Fitting a helical minibinder to an Enterococcus nucleotide kinase

The surface our binder covers on this Enterococcus nucleotide kinase is made of beta strands, the loops beside them and parts of nearby helices, including the one at the end of the chain. The binder has 75 residues, arranged as an opening loop and two helices.

Target sequence: MKQIIFIGGPMGIGKTAVSKRLVKILDHSVFLDGDWCWDLHPFVANDENKQMVLKNIIFLLNSFLENTTIQTIVFCWVMHEQSIIDELLAGLTEPFLFHSFSLISDEQTLAAHFMADVHQGLRNSERLENSLARLPLYQKLDTICIDTSALSIEETADQLLHLIST

Starting binder: SLRIPGLSSALYERQHEIQRKFLADKLLDFTFQLQRARARPGGGRRVRKLERRIEVTEEIIEELDAQRAAFRAAQ

Computed backbone of the complex, before any changes:
């Protein structure tokens, strides 16, 4: 049965690492990170660019859905508002089983993981406050929230696999 | 199998609710599209494509419901 797994969460929560772990475990799978569609220079998040990015993500997801050898699509993006999720889903034209997750944690855990990424040169420290501000928004979504405060990347992926397999 | 009594059951029920709502909404949308396609001359390919999408969506719903019944029986 063809399926799509949405993995949302604030920057620094570990979405990409969890998604990559899932794809390595799930046979006949593909990974798409929504931020790949934002690799613009300069970065300008105006309405035209936002619409272009959504259109391109929807095109790629539809292309994967139409491919007969792909059984699982793993898509990660911040997705902190239900309207983002709804707009993506409305653009998808093939039937599939849908799984929607949001990775969350307490603020201290998120801040620690975010700052570890900053020290490795992976993130800008100026974005920490934006990430923390988004954290409470995920409880308002039609998604399954996974509290990662006490979980490794591998343990988080294992919980998602359990929920997908049932 | 990684089973978490009580909390895991609540997560599976919420997951089923989200998935069923999504599939019901898609099934309705495909059904409306099919009605419009049947009203058009020469739309046979579009009609067949939509009929297949509806059939696959119904199969997914049936499998989802069977998985949930099995999960509930195992609790």
């Amino acid at each position: 049965m063809k399926q799509i797994i949405f993995i949302g969460g604030p920057m620094g929560i570990g979405k990409t690492a969890v998604s990559k772990r899932l794809v390595k475990i799930l046979d006949h799978s593909v990974f798409l990170d929504g931020d790949w569609c934002w690799d613009l220079h300069p970065f300008v998040a105006n309405d035209e660019n936002k619409q272009m990015v959504l259109k391109n993500i929807i095109f790629l997801l539809n292309s994967f859905l139409e491919n007969t050898t792909i059984q699982t699509i793993v898509f990660c993006w911040v997705m902190h508002e239900q309207s983002i999720i709804d707009e993506l889903l409305a653009g998808l034209t093939e039937p599939f089983l849908f799984h929607s997750f949001s990775l969350i944690s307490d603020e201290q855990t998120l801040a620690a993981h975010f700052m570890a990424d900053v020290h490795q040169g992976l993130r800008n420290s100026e974005r920490l406050e934006n990430s923390l501000a988004r954290l409470p928004l995920y409880q308002k979504l039609d998604t399954i929230c996974i509290d990662t405060s006490a979980l490794s990347i591998e343990e988080t992926a294992d919980q998602l696999l359990h929920l997908i397999s049932t | 199998s990684l089973r978490i009594p009580g909390l895991s059951s609540a997560l599976y029920e919420r997951q089923h609710e989200i998935q069923r709502k999504f599939l019901a909404d898609k099934l309705l949308d495909f059904t409306f599209q099919l009605q419009r396609a049947r009203a058009r001359p020469g739309g046979g390919r579009r009609v067949r494509k939509l009929e297949r999408r509806i059939e696959v969506t119904e199969e997914i719903i049936e499998e989802l419901d069977a998985q949930r019944a099995a999960f509930r029986a195992a609790q």

Every structure and every effect on binding here is a computed prediction, not a measurement. Each round makes one substitution in the running best and is judged against it.

Round 1. Imagine a binder that differs from the starting design only by F71Y, in the second helix. How would its predicted affinity compare?

Prediction: Roughly unchanged. Neither Phe nor Tyr keeps a lasting contact with the target, so the added hydroxyl apparently has little to offer. The starting design remains the running best.

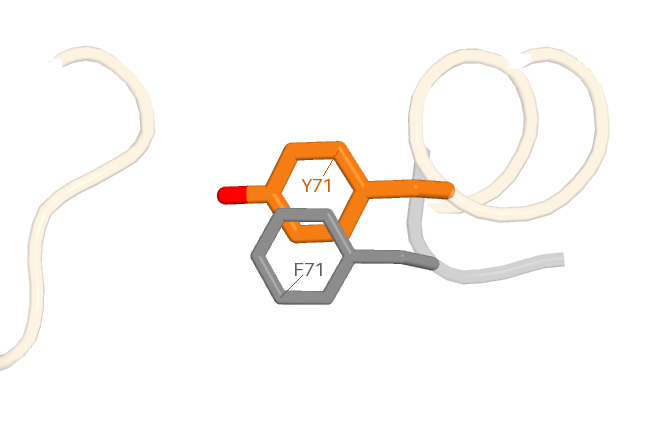
F71Y, with no target residue near enough to draw; close-ups show the old side chain in gray, the new one in orange and target residues in blue. These views use one predicted model apiece and draw its polar contacts as dashes; some don't hold up in repeat predictions, and the text doesn't count them.

Round 2. Is I18Y, in the first helix, expected to gain or lose affinity?

Prediction: Likely to lose a great deal. The binder's Ile18 rests against target Asp142, Thr143 and Ile144. Tyrosine keeps the Asp142 contact but turns toward target Leu89 and Phe98 and hydrogen-bonds to Asp86. The whole binder shifts, and its Tyr12, Arg14 and Gln15 each give up a contact. The ring is probably too bulky for the original fit, and we keep Ile18.

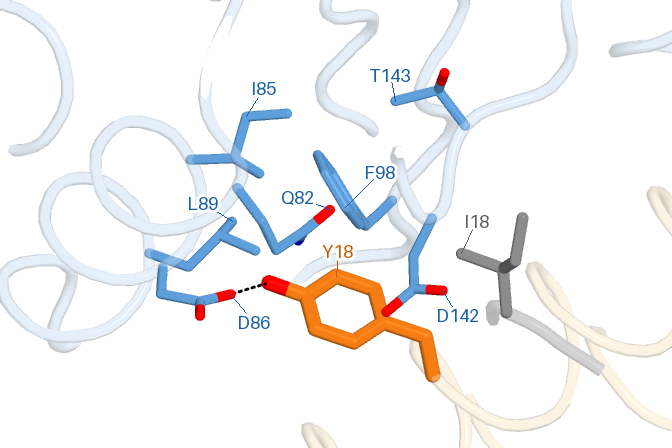
I18Y among target residues including Asp86, Leu89, Phe98, Asp142 and Thr143.

Round 3. What does L11V, early in the first helix, do to modelled binding?

Prediction: Binding becomes stronger. The binder's Leu11 lies against target Ile144, whereas the shorter valine only grazes Ile144 and Leu163. In the binder's opening loop, Ile4 now meets target His162 and Leu7 meets target Leu163, although Leu2 stops leaning on His162. Binder Gln15 also loses its hydrogen bond to target His99. A smaller side chain may let the loop settle closer. L11V is carried forward.

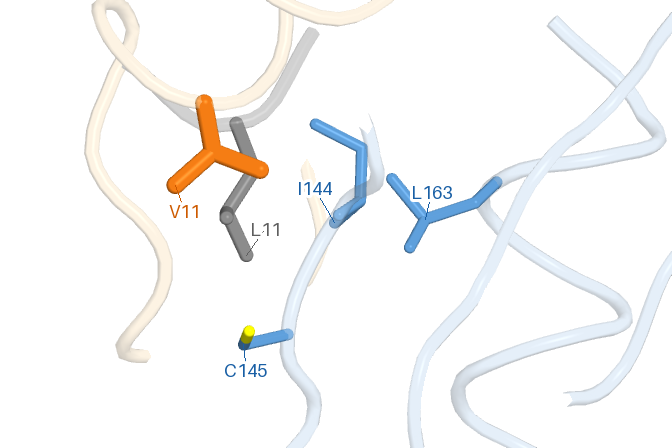
L11V beside target Ile144, Cys145 and Leu163.

Round 4. If F22W, in the first helix, were the only difference from the running best, would predicted binding stay the same?

Prediction: No, it would fall sharply. Both rings sit against the same hydrophobic target residues, Leu89, Phe96 and Phe98, while binder Tyr12 loses touch with target Leu163. Tryptophan may crowd the site, but the contacts alone do not explain so large a drop. Phe22 stays.

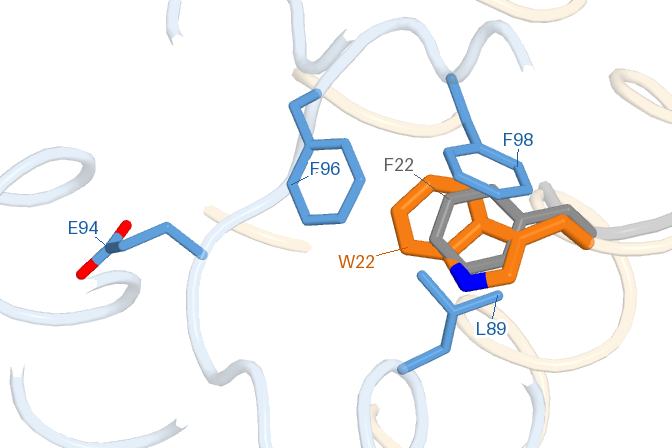
F22W with target Leu89, Glu94, Phe96 and Phe98.

Round 5. If we introduce F30H, farther along the first helix, should we expect an improvement?

Prediction: No, expect no meaningful change. The binder's Phe30 covers target Thr93 and Pro95. The more polar histidine just brushes Thr93, and binder Arg53 loses its hydrogen bond to that residue's backbone. These loop contacts seem to matter little, and the substitution is not kept.

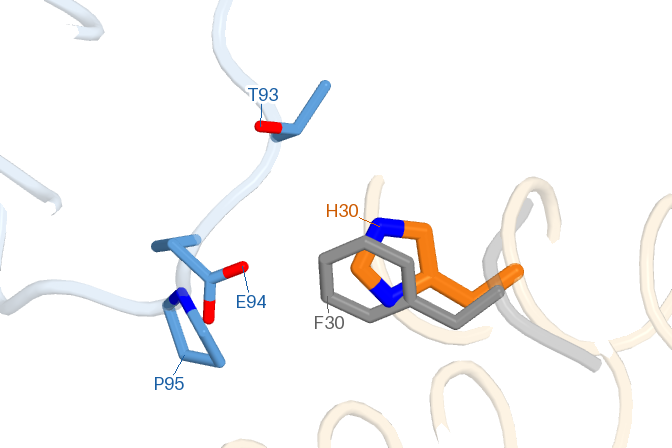
F30H next to target Thr93, Glu94 and Pro95.

Round 6. Picture the running best with S1H at the tip of its opening loop. How would the computed affinities compare?

Prediction: They would be comparable. Neither serine nor histidine engages the target persistently, which is unsurprising at a chain end. Ser1 remains.

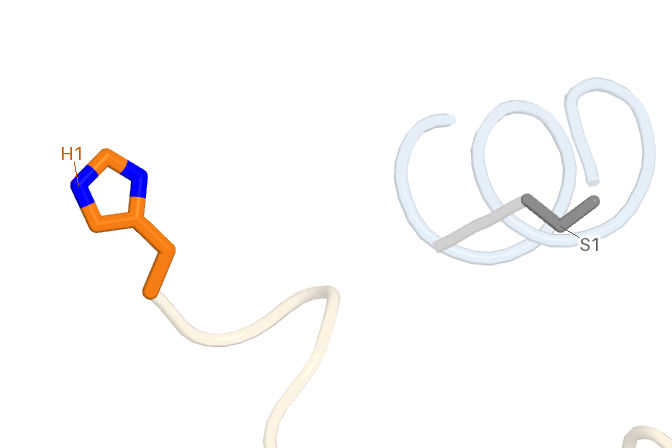
S1H, with the old binder laid onto the new pose and no target residue close enough to draw.

Round 7. Should we expect Q15H, in the first helix, to gain or lose affinity?

Prediction: Likely to gain. The binder's Gln15 touches target Ile144 and Leu163 and hydrogen-bonds to the Leu163 backbone. Histidine trades that bond for one to target His99, keeps both neighbours and adds Phe101. Binder His16 and Phe71 also pick up contacts with target Thr166. A compact, polar ring plausibly suits a site where a hydrogen-bonding partner lies among hydrophobic side chains. Q15H joins L11V in the running best.

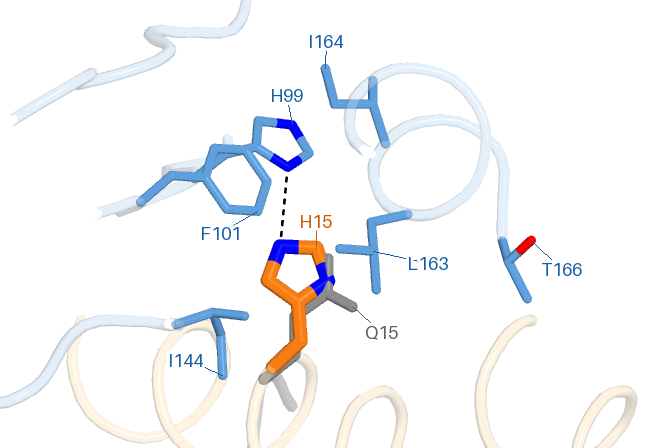
Q15H among target His99, Phe101, Ile144, Leu163, Ile164 and Thr166.

Round 8. What consequence does H15F, at the same position, have for predicted binding?

Prediction: Binding becomes much weaker. Phenylalanine still contacts target His99, Phe101, Ile144 and Leu163, but it cannot make histidine's hydrogen bond to His99. Binder Pro5 and Leu7 also let go of target Gln159, and binder Tyr12 leaves target Leu163. Both the missing polar group and the larger ring may contribute. We keep His15.

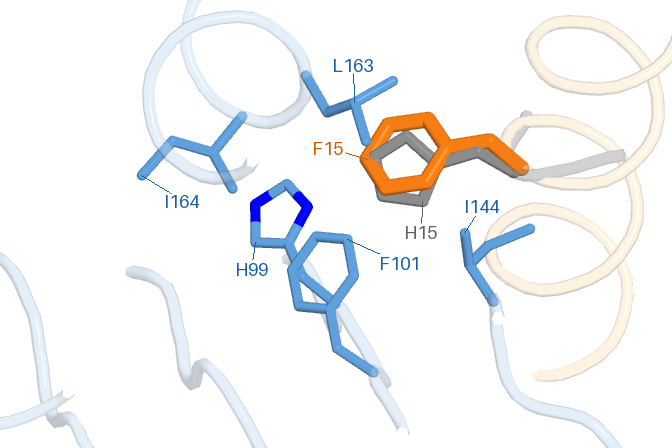
H15F with target His99, Phe101, Ile144, Leu163 and Ile164.

Round 9. With F30M as the only change, in the first helix, would modelled binding remain the same?

Prediction: Yes, about the same. The binder's Phe30 leans on target Pro95, while methionine finds no regular partner. Binder Arg53 loses its hold on target Thr93, and binder Arg52 gains a salt bridge to target Glu94. These changes may offset one another or simply be minor. The running best stands.

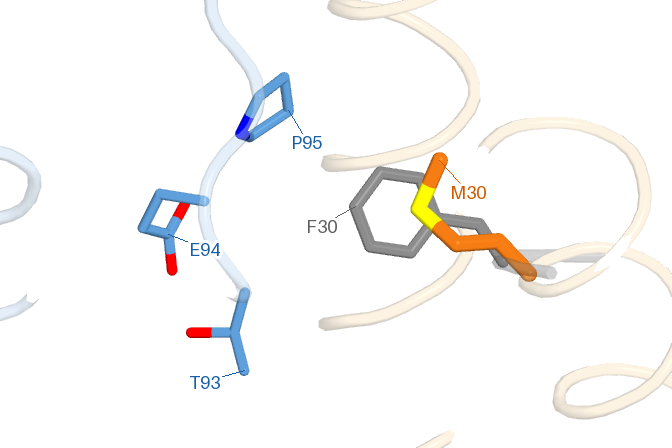
F30M near target Thr93, Glu94 and Pro95.

Round 10. Suppose we introduce Q67R in the second helix. Should the binder improve?

Prediction: Yes, improvement is expected. The binder's Gln67 only skims target Thr166. Arginine lies against that residue and donates a hydrogen bond to the backbone of target Ile164. Its length probably helps it reach the end of the target's last helix, where exposed carbonyls tend to welcome a positive charge. Q67R is carried forward with L11V and Q15H.

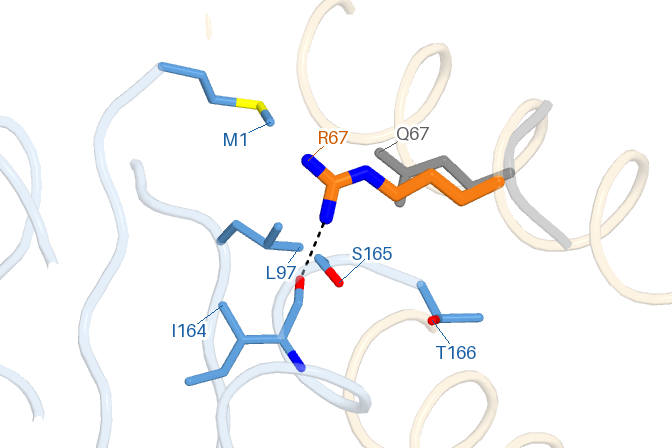
Q67R with target Met1, Leu97, Ile164, Ser165 and Thr166.

Round 11. Imagine K26Q in the first helix. How would predicted affinity compare with the running best?

Prediction: Roughly unchanged. The binder's Lys26 hydrogen-bonds to the backbone of target Leu92, whereas glutamine makes only glancing contact with target Glu94, Pro95 and Phe96. Binder Arg14 also loses its bond to the backbone of target Leu141. Such bonds may be worth little if water can replace them. Lys26 stays.

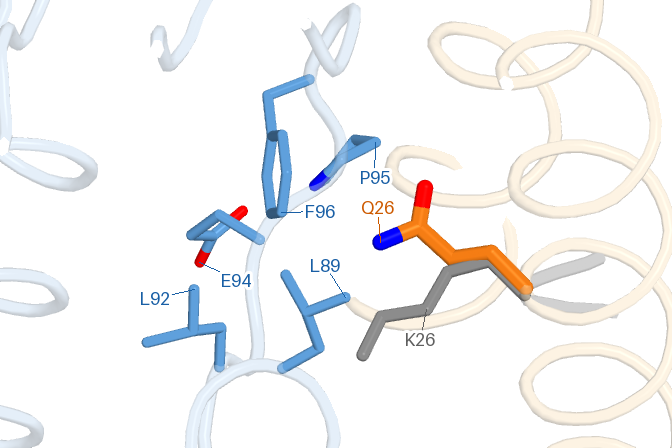
K26Q beside target Leu89, Leu92, Glu94, Pro95 and Phe96.

Round 12. Is L64I, in the second helix, predicted to gain or lose affinity?

Prediction: Likely neither; affinity probably holds. In the running best, Leu64 has no consistent target contact, and its isomer isoleucine scarcely reaches target Leu97. Binder Arg14 loses its bond to target Leu141 and binder His15 its contact with target Phe101, at no evident cost. We retain Leu64.

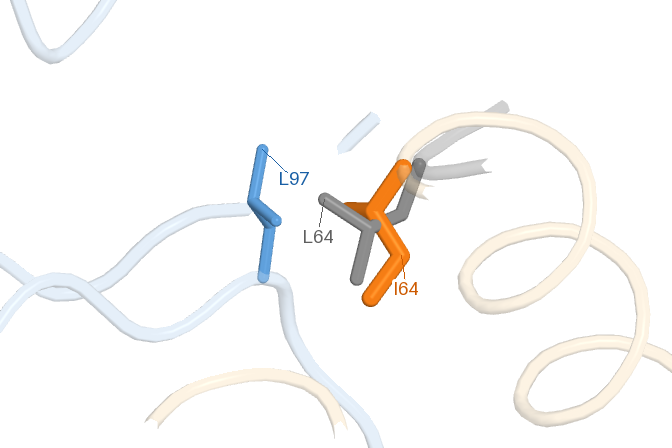
L64I next to target Leu97.

Round 13. What follows for computed binding if we make H15Y in the first helix?

Prediction: Binding becomes weaker. Like histidine, tyrosine hydrogen-bonds to target His99 and touches Phe101, Ile144 and Leu163, and it even adds a bond to the Leu163 backbone. But it no longer nestles against His99, and binder Leu7, Tyr12 and Phe71 lose their packing with target Gln159, His162 and Thr166, respectively. The bond to His99 is evidently not enough, perhaps because the longer side chain unsettles its neighbours. His15 is kept.

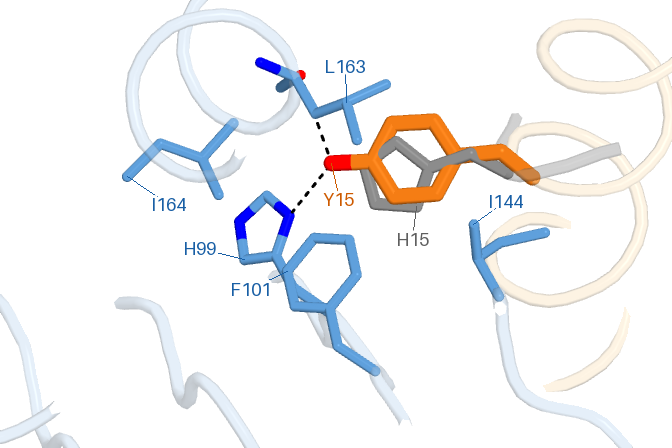
H15Y among target His99, Phe101, Ile144, Leu163 and Ile164.

Round 14. If the only difference were H15R, would predicted binding remain the same?

Prediction: No, it would decrease. Arginine keeps target Ile144 but gives up histidine's contacts with His99 and Phe101, bonding instead to the backbones of target Leu163 and Thr166. Binder Leu7 comes away from target Gln159 and Leu163, and binder Tyr12 swaps its hydrogen bond from target His162 to Thr166. A long, flexible chain seems a poor replacement for the compact ring, so His15 stays.

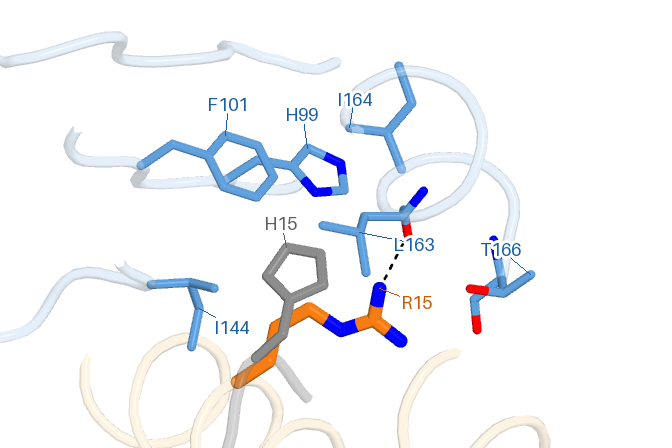
H15R with target His99, Phe101, Ile144, Leu163, Ile164 and Thr166.

Round 15. Would we expect F30V, in the first helix, to improve the binder?

Prediction: No, expect much the same result. Valine falls short of target Pro95, which phenylalanine reaches, and binder Arg53 again loses its bond to the target Thr93 backbone. With histidine, methionine and valine all tolerated, this position appears peripheral. Phe30 remains.

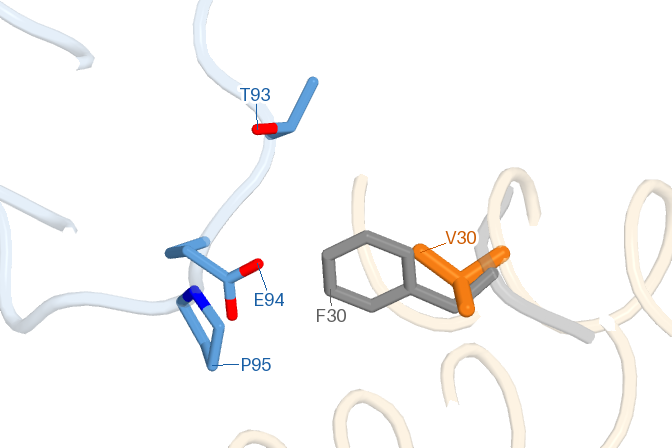
F30V beside target Thr93, Glu94 and Pro95.

Round 16. Consider a version with F22L in the first helix. How would its modelled affinity compare?

Prediction: Comparable to the running best. Leucine meets target Leu89, Phe96 and Phe98 just as phenylalanine does, and binder Gln19 gains contact with target Leu97. Taken with the tryptophan result, this suggests that moderate size matters more here than aromaticity. The substitution is not adopted.

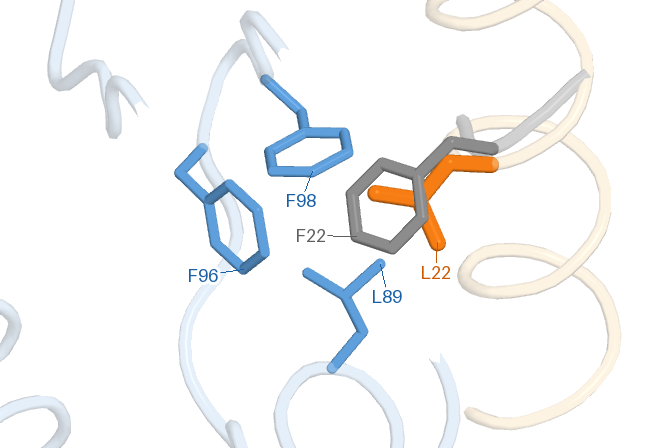
F22L with target Leu89, Phe96 and Phe98.

The best design overall is L11V+Q15H+Q67R. It is predicted to bind far better than the starting design, and its interface is modelled with confidence.

Final binder: SLRIPGLSSAVYERHHEIQRKFLADKLLDFTFQLQRARARPGGGRRVRKLERRIEVTEEIIEELDARRAAFRAAQ

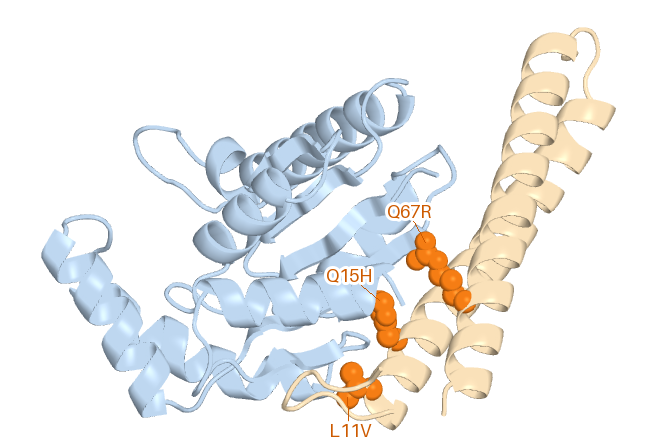
The final complex, with the target in pale blue, the binder in pale orange and the side chains of L11V+Q15H+Q67R as orange spheres.

So what does this target want from a binder? The predictions favor a first helix that fits closely at binder positions 15, 18 and 22. At 15 they prefer histidine, a small polar ring that bonds to target His99 while lying among Phe101, Ile144 and Leu163. At 18 they favor isoleucine over tyrosine beside target Thr143 and Ile144. At 22 they accept a medium-sized hydrophobic residue, phenylalanine or leucine, against target Leu89, Phe96 and Phe98.

Around that core, they favor a small valine at binder position 11 and an arginine at 67 that reaches the backbone of target Ile164. Binder positions 1, 26, 30, 64 and 71 tolerate the substitutions tried. Binder Tyr12, Arg14, Gln19, Arg53 and Ile60 also line the modelled interface, though no round tests them directly.

What the predictions chiefly discourage is extra bulk in the binder's contact core: tyrosine at 18, tryptophan at 22, and phenylalanine, tyrosine or arginine at 15. At these positions, even a larger side chain that brings a new hydrogen bond is predicted to weaken binding.